The target was the bacterial large ribosomal subunit protein uL30.

Target sequence: MSEERRQDPVRKIRVQYYRSAIGRSKHQKRIIRSMGFTKLNQIIEQPDTPAIRGAIAKVPHLLRIVE

Starting nanobody, numbered sequentially along the chain: EVQLVESGGGVVQPGGSLRLSCAASGFTFSKALMSWVRQAPGKGPEWVSSIFPEEGLPLYADSVKGRFTISRDNSKNTLYLQMNSLRPEDTALYYCAKEPLGGKGNVYSSQGTLVTVSS

Every structure and binding outcome here is a computational prediction, and none comes from an assay.

## Candidate 1: Arg50 and Arg103

The binder's serine 50 and glycine 103 were both changed to arginine. Honestly, the prediction looked like a step backward from the starting design. Ser50 had grazed the target's Ala51, and Gly103 had lain beside the target's strands. The variant could not be placed reliably, so crowding by either arginine was only a guess.

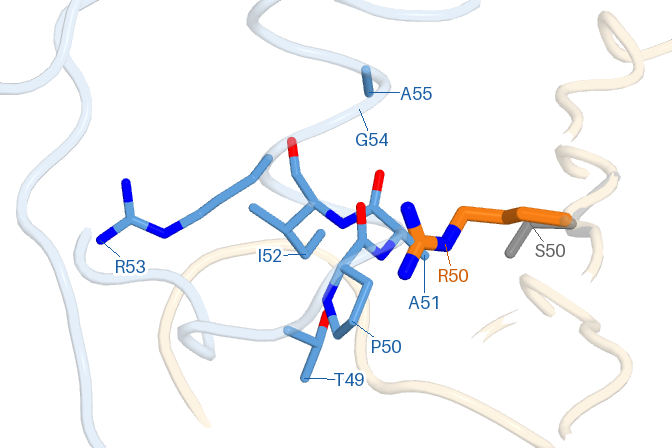
Serine 50 to arginine, laid onto the earlier pose, with the old side chain gray, the new one orange and target residues Thr49 through Ala55 blue. These views use one predicted model apiece and draw its polar contacts as dashes; the text follows the consensus of the predictions, so the two can differ.

## Candidate 2: Asp56 and Tyr103

With glycine 56 changed to aspartate and glycine 103 to tyrosine, predicted binding seemed stronger than for the starting design. Where Gly103 had made little contact, Tyr103 rested against the target's Glu45 and formed a backbone hydrogen bond to its Lys12. Asp56 only brushed the target's Arg30, but the pose shifted and the binder's Glu55 gained a backbone hydrogen bond to that arginine. Either replacement could have helped, and both were carried forward.

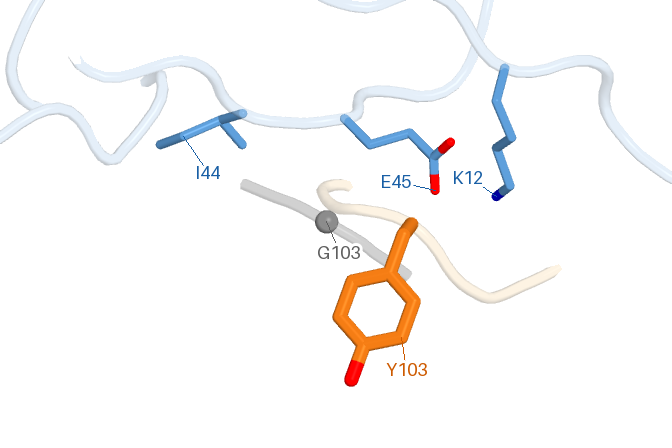
Glycine 103 to tyrosine, beside the target's Lys12, Ile44 and Glu45.

## Candidate 3: Asp55

Changing glutamate 55 to aspartate gave weaker computed binding than the best design so far. Glu55 had formed salt bridges with both Arg30 and Arg33 on a target helix. Asp55 kept only the bridge to Arg30 and lost the backbone hydrogen bond. The charge was the same, so the shorter side chain probably lacked the reach.

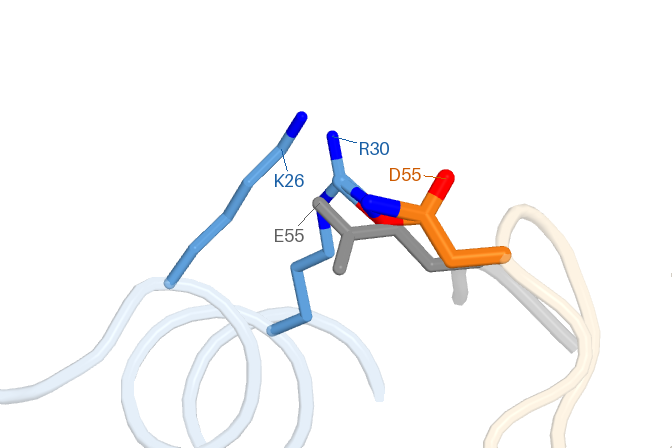
Glutamate 55 to aspartate near the target's Lys26 and Arg30, with the old binder laid onto the new pose.

## Candidate 4: Leu55 and Arg108

The predicted effect of changing glutamate 55 to leucine and tyrosine 108 to arginine was reduced target engagement. Leu55 lay against the target's His27 and Arg30 but had no charge for salt bridges. Arg108 gave up the tyrosine's packing against the target's Gln7 for glancing contacts. Either loss could have mattered.

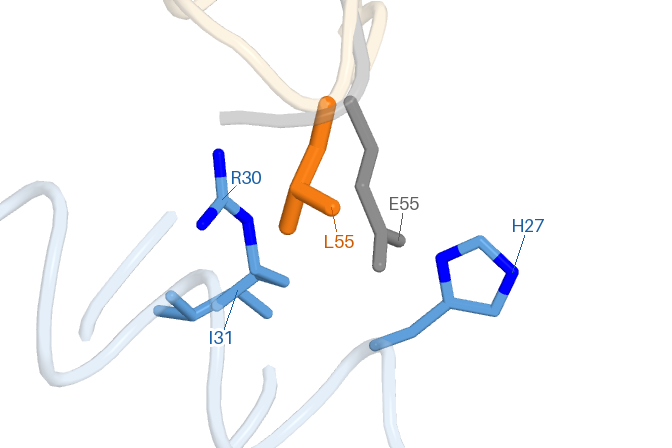
Glutamate 55 to leucine near the target's His27, Arg30 and Ile31, with the old binder laid onto the new pose.

## Candidate 5: Ile33 and His108

This candidate changed leucine 33 to isoleucine and tyrosine 108 to histidine, and in the model it looked like a setback. His108 still met the target's Gln7, while Ile33 drew back from the target's Ala51. Isoleucine branches closer to the backbone and may have fitted less well, though it was never tried alone.

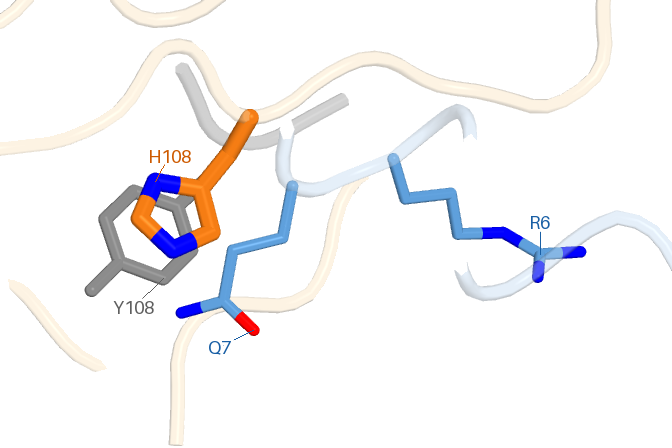
Tyrosine 108 to histidine, beside the target's Arg6 and Gln7.

## Candidate 6: Ala102

For glycine 102 to alanine, modelled binding strength seemed lower than for the best design so far. The backbone hydrogen bond to the target's Gln46 survived, but packing against its Ser34, Thr49 and Ala51 thinned elsewhere. The added methyl group may have nudged the binder's loop out of a shape that suited glycine.

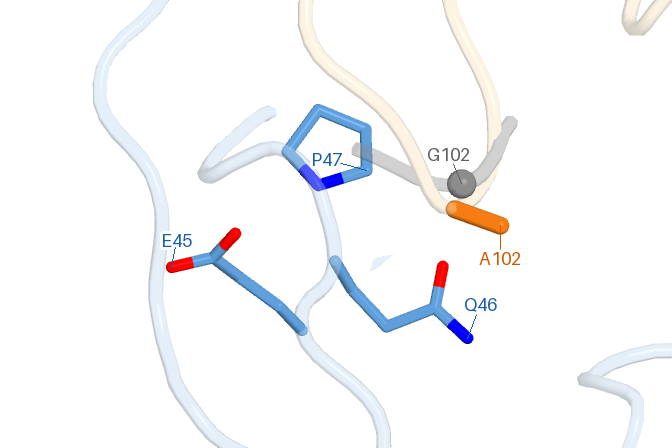
Glycine 102 to alanine, beside the target's Glu45, Gln46 and Pro47.

## Candidate 7: Arg101

For leucine 101 to arginine, the computation gave tighter binding. Leu101 had made only faint contacts, whereas Arg101 hydrogen-bonded to the backbone of the target's Ser34. A long side chain tipped with hydrogen-bond donors plausibly suited the backbone oxygen there. The binder's Tyr103 also settled against the target's Lys12, although Gly102 lost its bond to the target's Gln46. Arg101 was kept.

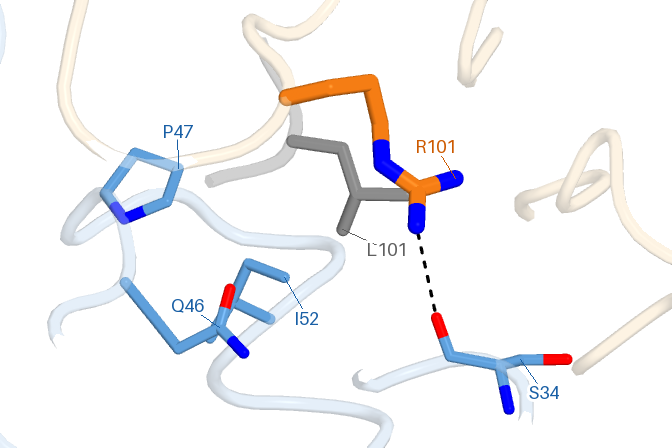
Leucine 101 to arginine, among the target's Ser34, Gln46, Pro47 and Ile52.

## Candidate 8: Asp54 and Ser106

Changing glutamate 54 to aspartate and asparagine 106 to serine left predicted engagement comparable to the best design so far. Asp54 sat more snugly against the target's Ser34. Ser106 still lay on the target's Gln7 and Asp8 but lacked the asparagine's hydrogen bond to Gln7, while the binder's Gly105 gained a backbone bond to the target's Val10. Gains and losses may have cancelled, and neither replacement was kept.

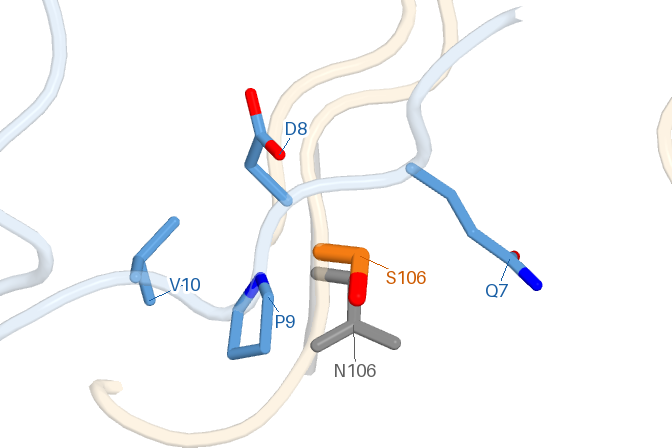
Asparagine 106 to serine, along the target's Gln7 through Val10.

## Candidate 9: Thr54 and Thr99

Glutamate 54 and glutamate 99 were both changed to threonine. Frankly, the modelled result looked worse. Thr54 made closer contact with the target's Ser34, but Thr99 lost the glutamate's hydrogen bond to the target's Thr49 and its packing against Ala51. Threonine may have been too short at 99, though the pairing left the cause open.

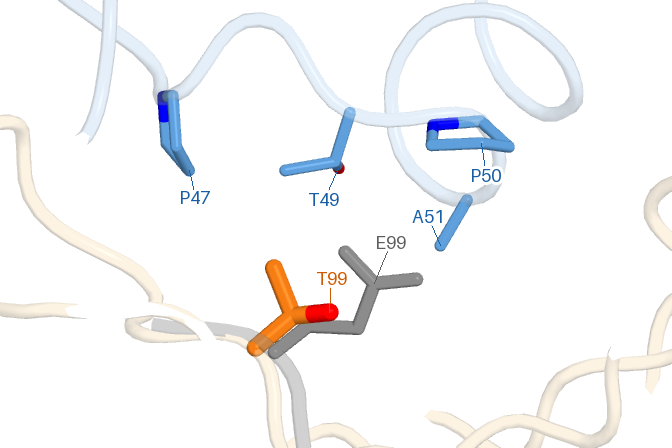
Glutamate 99 to threonine, near the target's Pro47, Thr49, Pro50 and Ala51.

## Candidate 10: Asn100 and Gly106

With proline 100 changed to asparagine and asparagine 106 to glycine, expected binding strength rose above that of the best design so far. Asn100 gave up the proline's packing against the target's Val10, Pro47 and Thr49, and took over the hydrogen bond to its Gln7 from position 106. The binder's Gly102 and Gly105 gained backbone bonds to the target's Gln46 and Lys12, respectively. A more flexible loop may have settled better against these strands. Both replacements went forward.

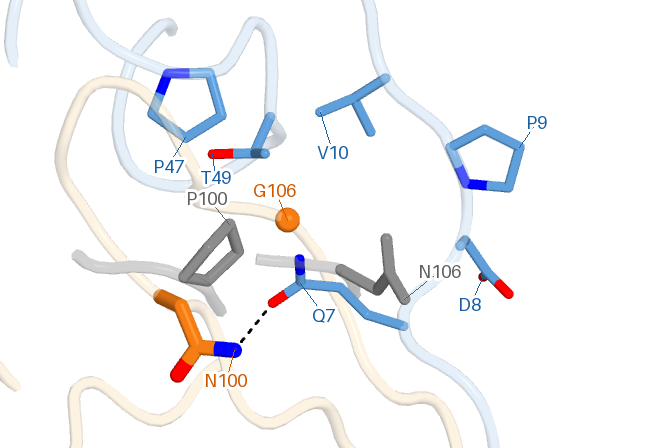
Proline 100 to asparagine and asparagine 106 to glycine, near the target's Gln7, Val10, Pro47 and Thr49.

## Candidate 11: His101 and Ala103

Computed binding for arginine 101 to histidine with tyrosine 103 to alanine was far weaker. His101 lost the hydrogen bond to the backbone of the target's Ser34. Ala103 kept its backbone bond to the target's Lys12 but had no ring to lay against Glu45. Shortening both side chains probably removed two supports at once.

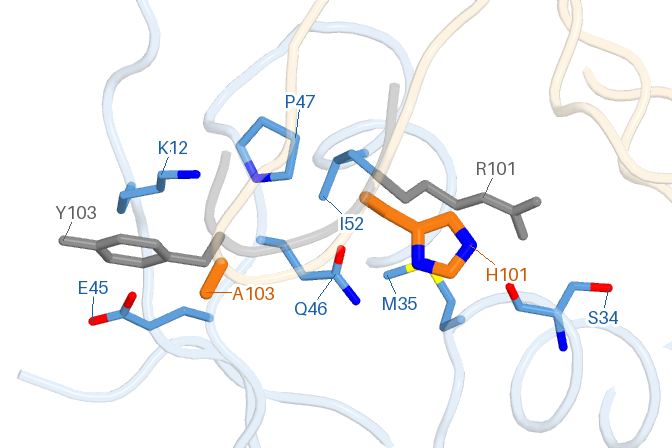
Arginine 101 to histidine and tyrosine 103 to alanine, near the target's Lys12, Ser34, Met35 and Glu45.

## Candidate 12: Leu101

Changing arginine 101 back to leucine reduced predicted engagement. Leucine nestled against the target's Met35, Gln46 and Ile52, but could not make the arginine's hydrogen bond to the target's Ser34. Together with candidate 7, this suggested that the polar contact was worth more here than hydrophobic packing.

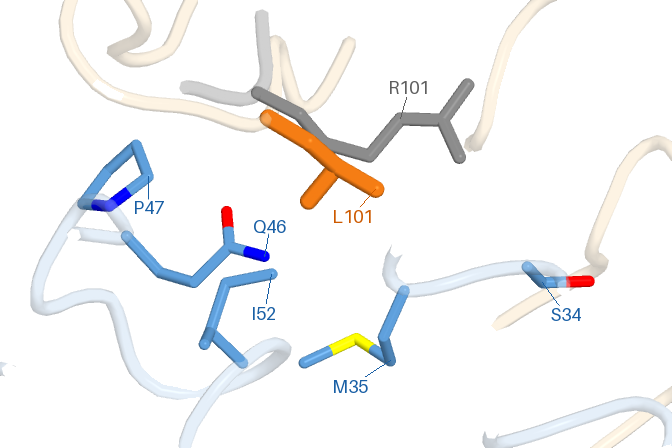
Arginine 101 to leucine, among the target's Ser34, Met35, Gln46 and Ile52.

## Candidate 13: Glu56 and Asn108

Aspartate 56 was changed to glutamate and tyrosine 108 to asparagine. Honestly, the prediction looked like a wash. Either acid at 56 only skimmed the target's Arg30. Asn108 held on to the target's Gln7 but lost the tyrosine's contacts with Arg5 and Arg6. New packing by the binder's Phe52, Glu54 and Glu99 may have compensated. Neither replacement was adopted.

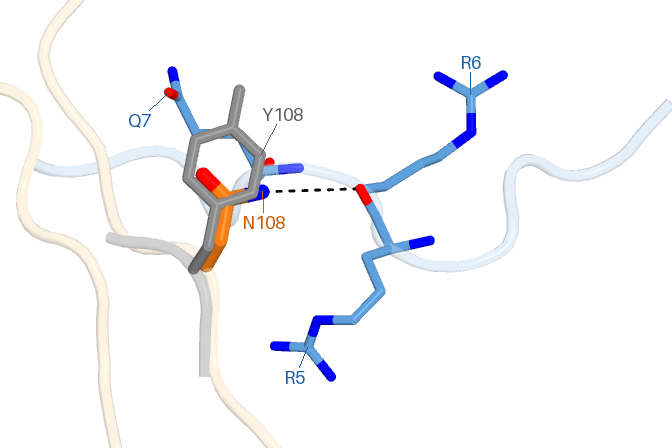
Tyrosine 108 to asparagine, beside the target's Arg5, Arg6 and Gln7.

## Candidate 14: Gly55 and Ser106

For glutamate 55 to glycine with glycine 106 to serine, predicted binding strength fell far below that of the best design so far. No trustworthy pose emerged, so the new contacts were unknown. Glycine could not supply Glu55's salt bridges to the target's Arg30 and Arg33, a plausible cause given the earlier replacements at 55, but Ser106 may have contributed.

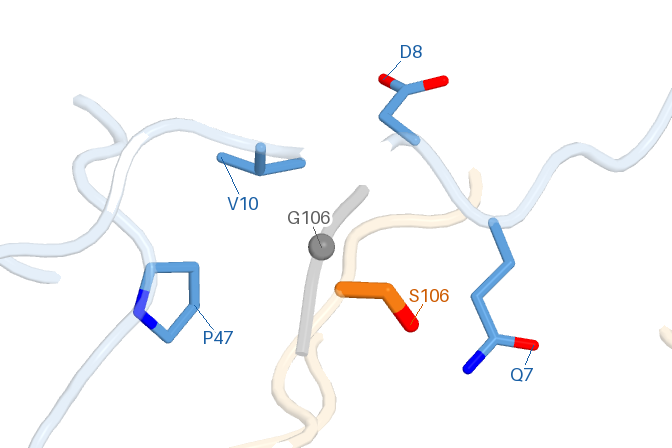
Glycine 106 to serine, with the target's Gln7, Asp8, Val10 and Pro47.

## Candidate 15: Leu56

Aspartate 56 to leucine was computed to weaken binding. Both side chains scarcely reached the target's Arg30, so the contacts did not explain the result. A negative charge near that arginine may have helped from a distance, which would fit glutamate being tolerated in candidate 13.

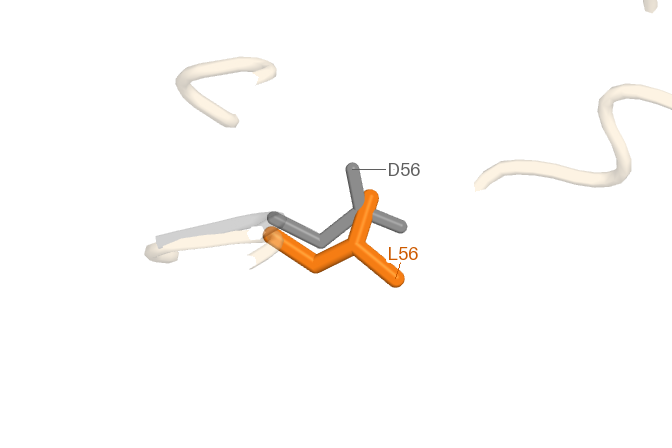
Aspartate 56 to leucine, with no target residue close enough to draw.

## Candidate 16: Asn57 and Leu106

The modelled effect of changing leucine 57 to asparagine and glycine 106 to leucine was sharply reduced engagement. Leu57 had rested on the target's Arg30 and Ile31, and Gly106 had lain lightly along the target's loop near Gln7 and Val10. The variant's placement was too uncertain to interpret. Lost hydrophobic contact at 57 and added bulk at 106 were both possible causes.

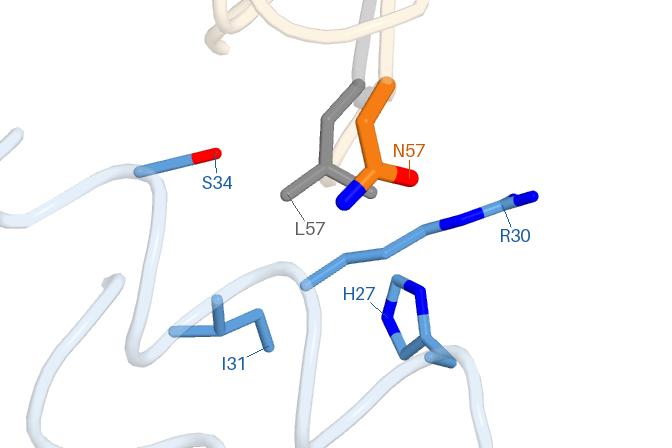
Leucine 57 to asparagine, with the target's His27, Arg30, Ile31 and Ser34.

## Candidate 17: Ile103 and Tyr105

This candidate changed tyrosine 103 to isoleucine and glycine 105 to tyrosine, and its predicted binding looked like a step backward. Tyr105 traded the glycine's backbone bond to the target's Lys12 for packing against Lys12 and Pro47 and a hydrogen bond to the target's Glu45 backbone. Ile103, however, made no lasting contact, and the binder's Leu33 and Val37 lost their packing. The losses apparently outweighed the gains.

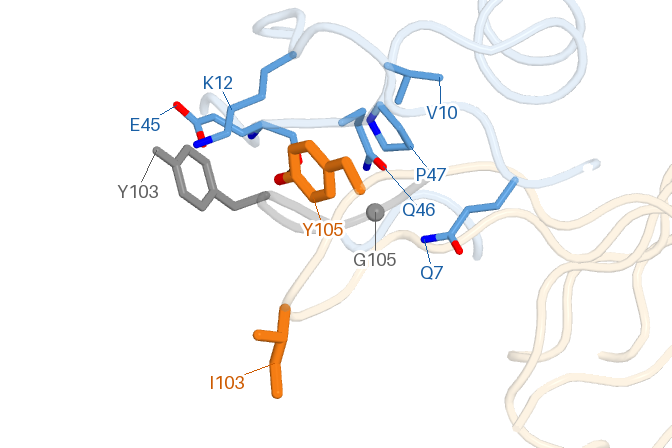
Tyrosine 103 to isoleucine and glycine 105 to tyrosine, near the target's Lys12, Glu45 and Pro47.

## Candidate 18: Pro105

For glycine 105 to proline, predicted binding seemed stronger than for the best design so far. Gly105 had offered a backbone hydrogen bond to the target's Lys12. Pro105 tucked against the target's Val10, Lys12 and Pro47 and bonded backbone to backbone with Val10. The binder's Phe52 gained packing too, while Gly102 and Tyr103 lost contacts. The ring may have both filled this patch and stiffened the loop, and the replacement was kept.

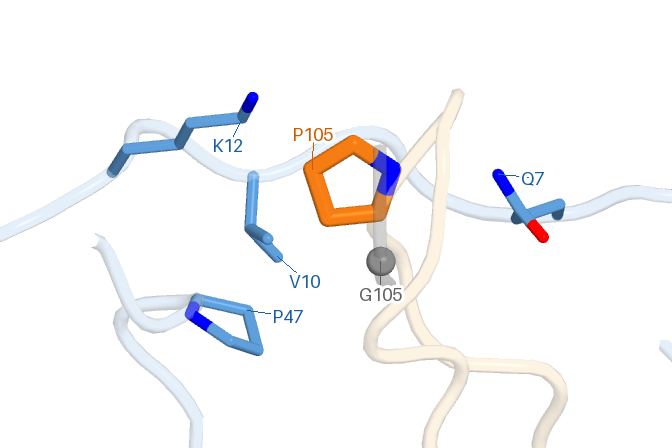
Glycine 105 to proline, among the target's Gln7, Val10, Lys12 and Pro47.

## What this target wanted

Candidate 18 was the best design overall, with far better predicted binding than the start. It carried Asp56, Asn100, Arg101, Tyr103, Pro105 and Gly106, and its interface was modelled with confidence.

Final sequence: EVQLVESGGGVVQPGGSLRLSCAASGFTFSKALMSWVRQAPGKGPEWVSSIFPEEDLPLYADSVKGRFTISRDNSKNTLYLQMNSLRPEDTALYYCAKENRGYKPGVYSSQGTLVTVSS

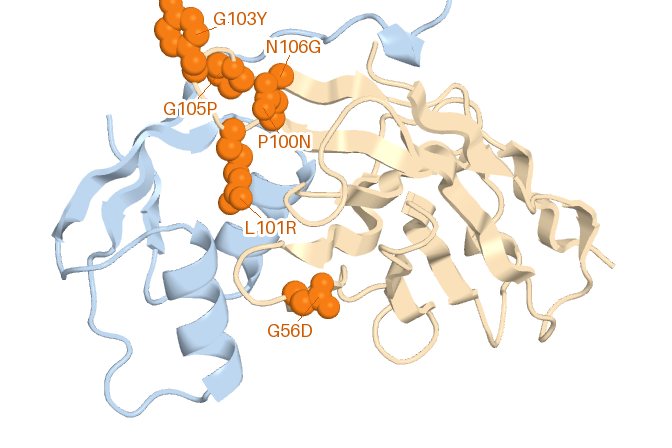
The whole final complex, with the target pale blue, the binder pale orange and side chains that differ from the start as orange spheres.

Along the target's helices, the predictions favored hydrophobic packing bordered by acids. The binder's Leu33, Val37, Trp47, Phe52, Leu57 and Leu59 covered a surface that included the target's Ile31, Met35, Pro50, Ala51 and Ala55. Beside it, binder position 55 did best with glutamate, long enough to bridge the target's Arg30 and Arg33. Aspartate beat leucine at 56, and the binder's Asp62 paired with the target's Lys58.

In the binder's long loop, they favored polar side chains that reached a partner: Glu99 for the target's Thr49, Asn100 for its Gln7 and Arg101 for its Ser34 backbone. Proline suited position 105, and Tyr108 lay against the target's Arg6 and Gln7. The case for Asn100, Tyr103 and Gly106 was less certain, since each arrived in a pair and Tyr103 ended without its earlier contacts.

The predictions argued against shortening Glu55, adding a methyl group at Gly102 and trading Arg101 for leucine. Paired replacements also cautioned against an uncharged residue at 55, a polar one at 57, and bulky ones at 50 or 106.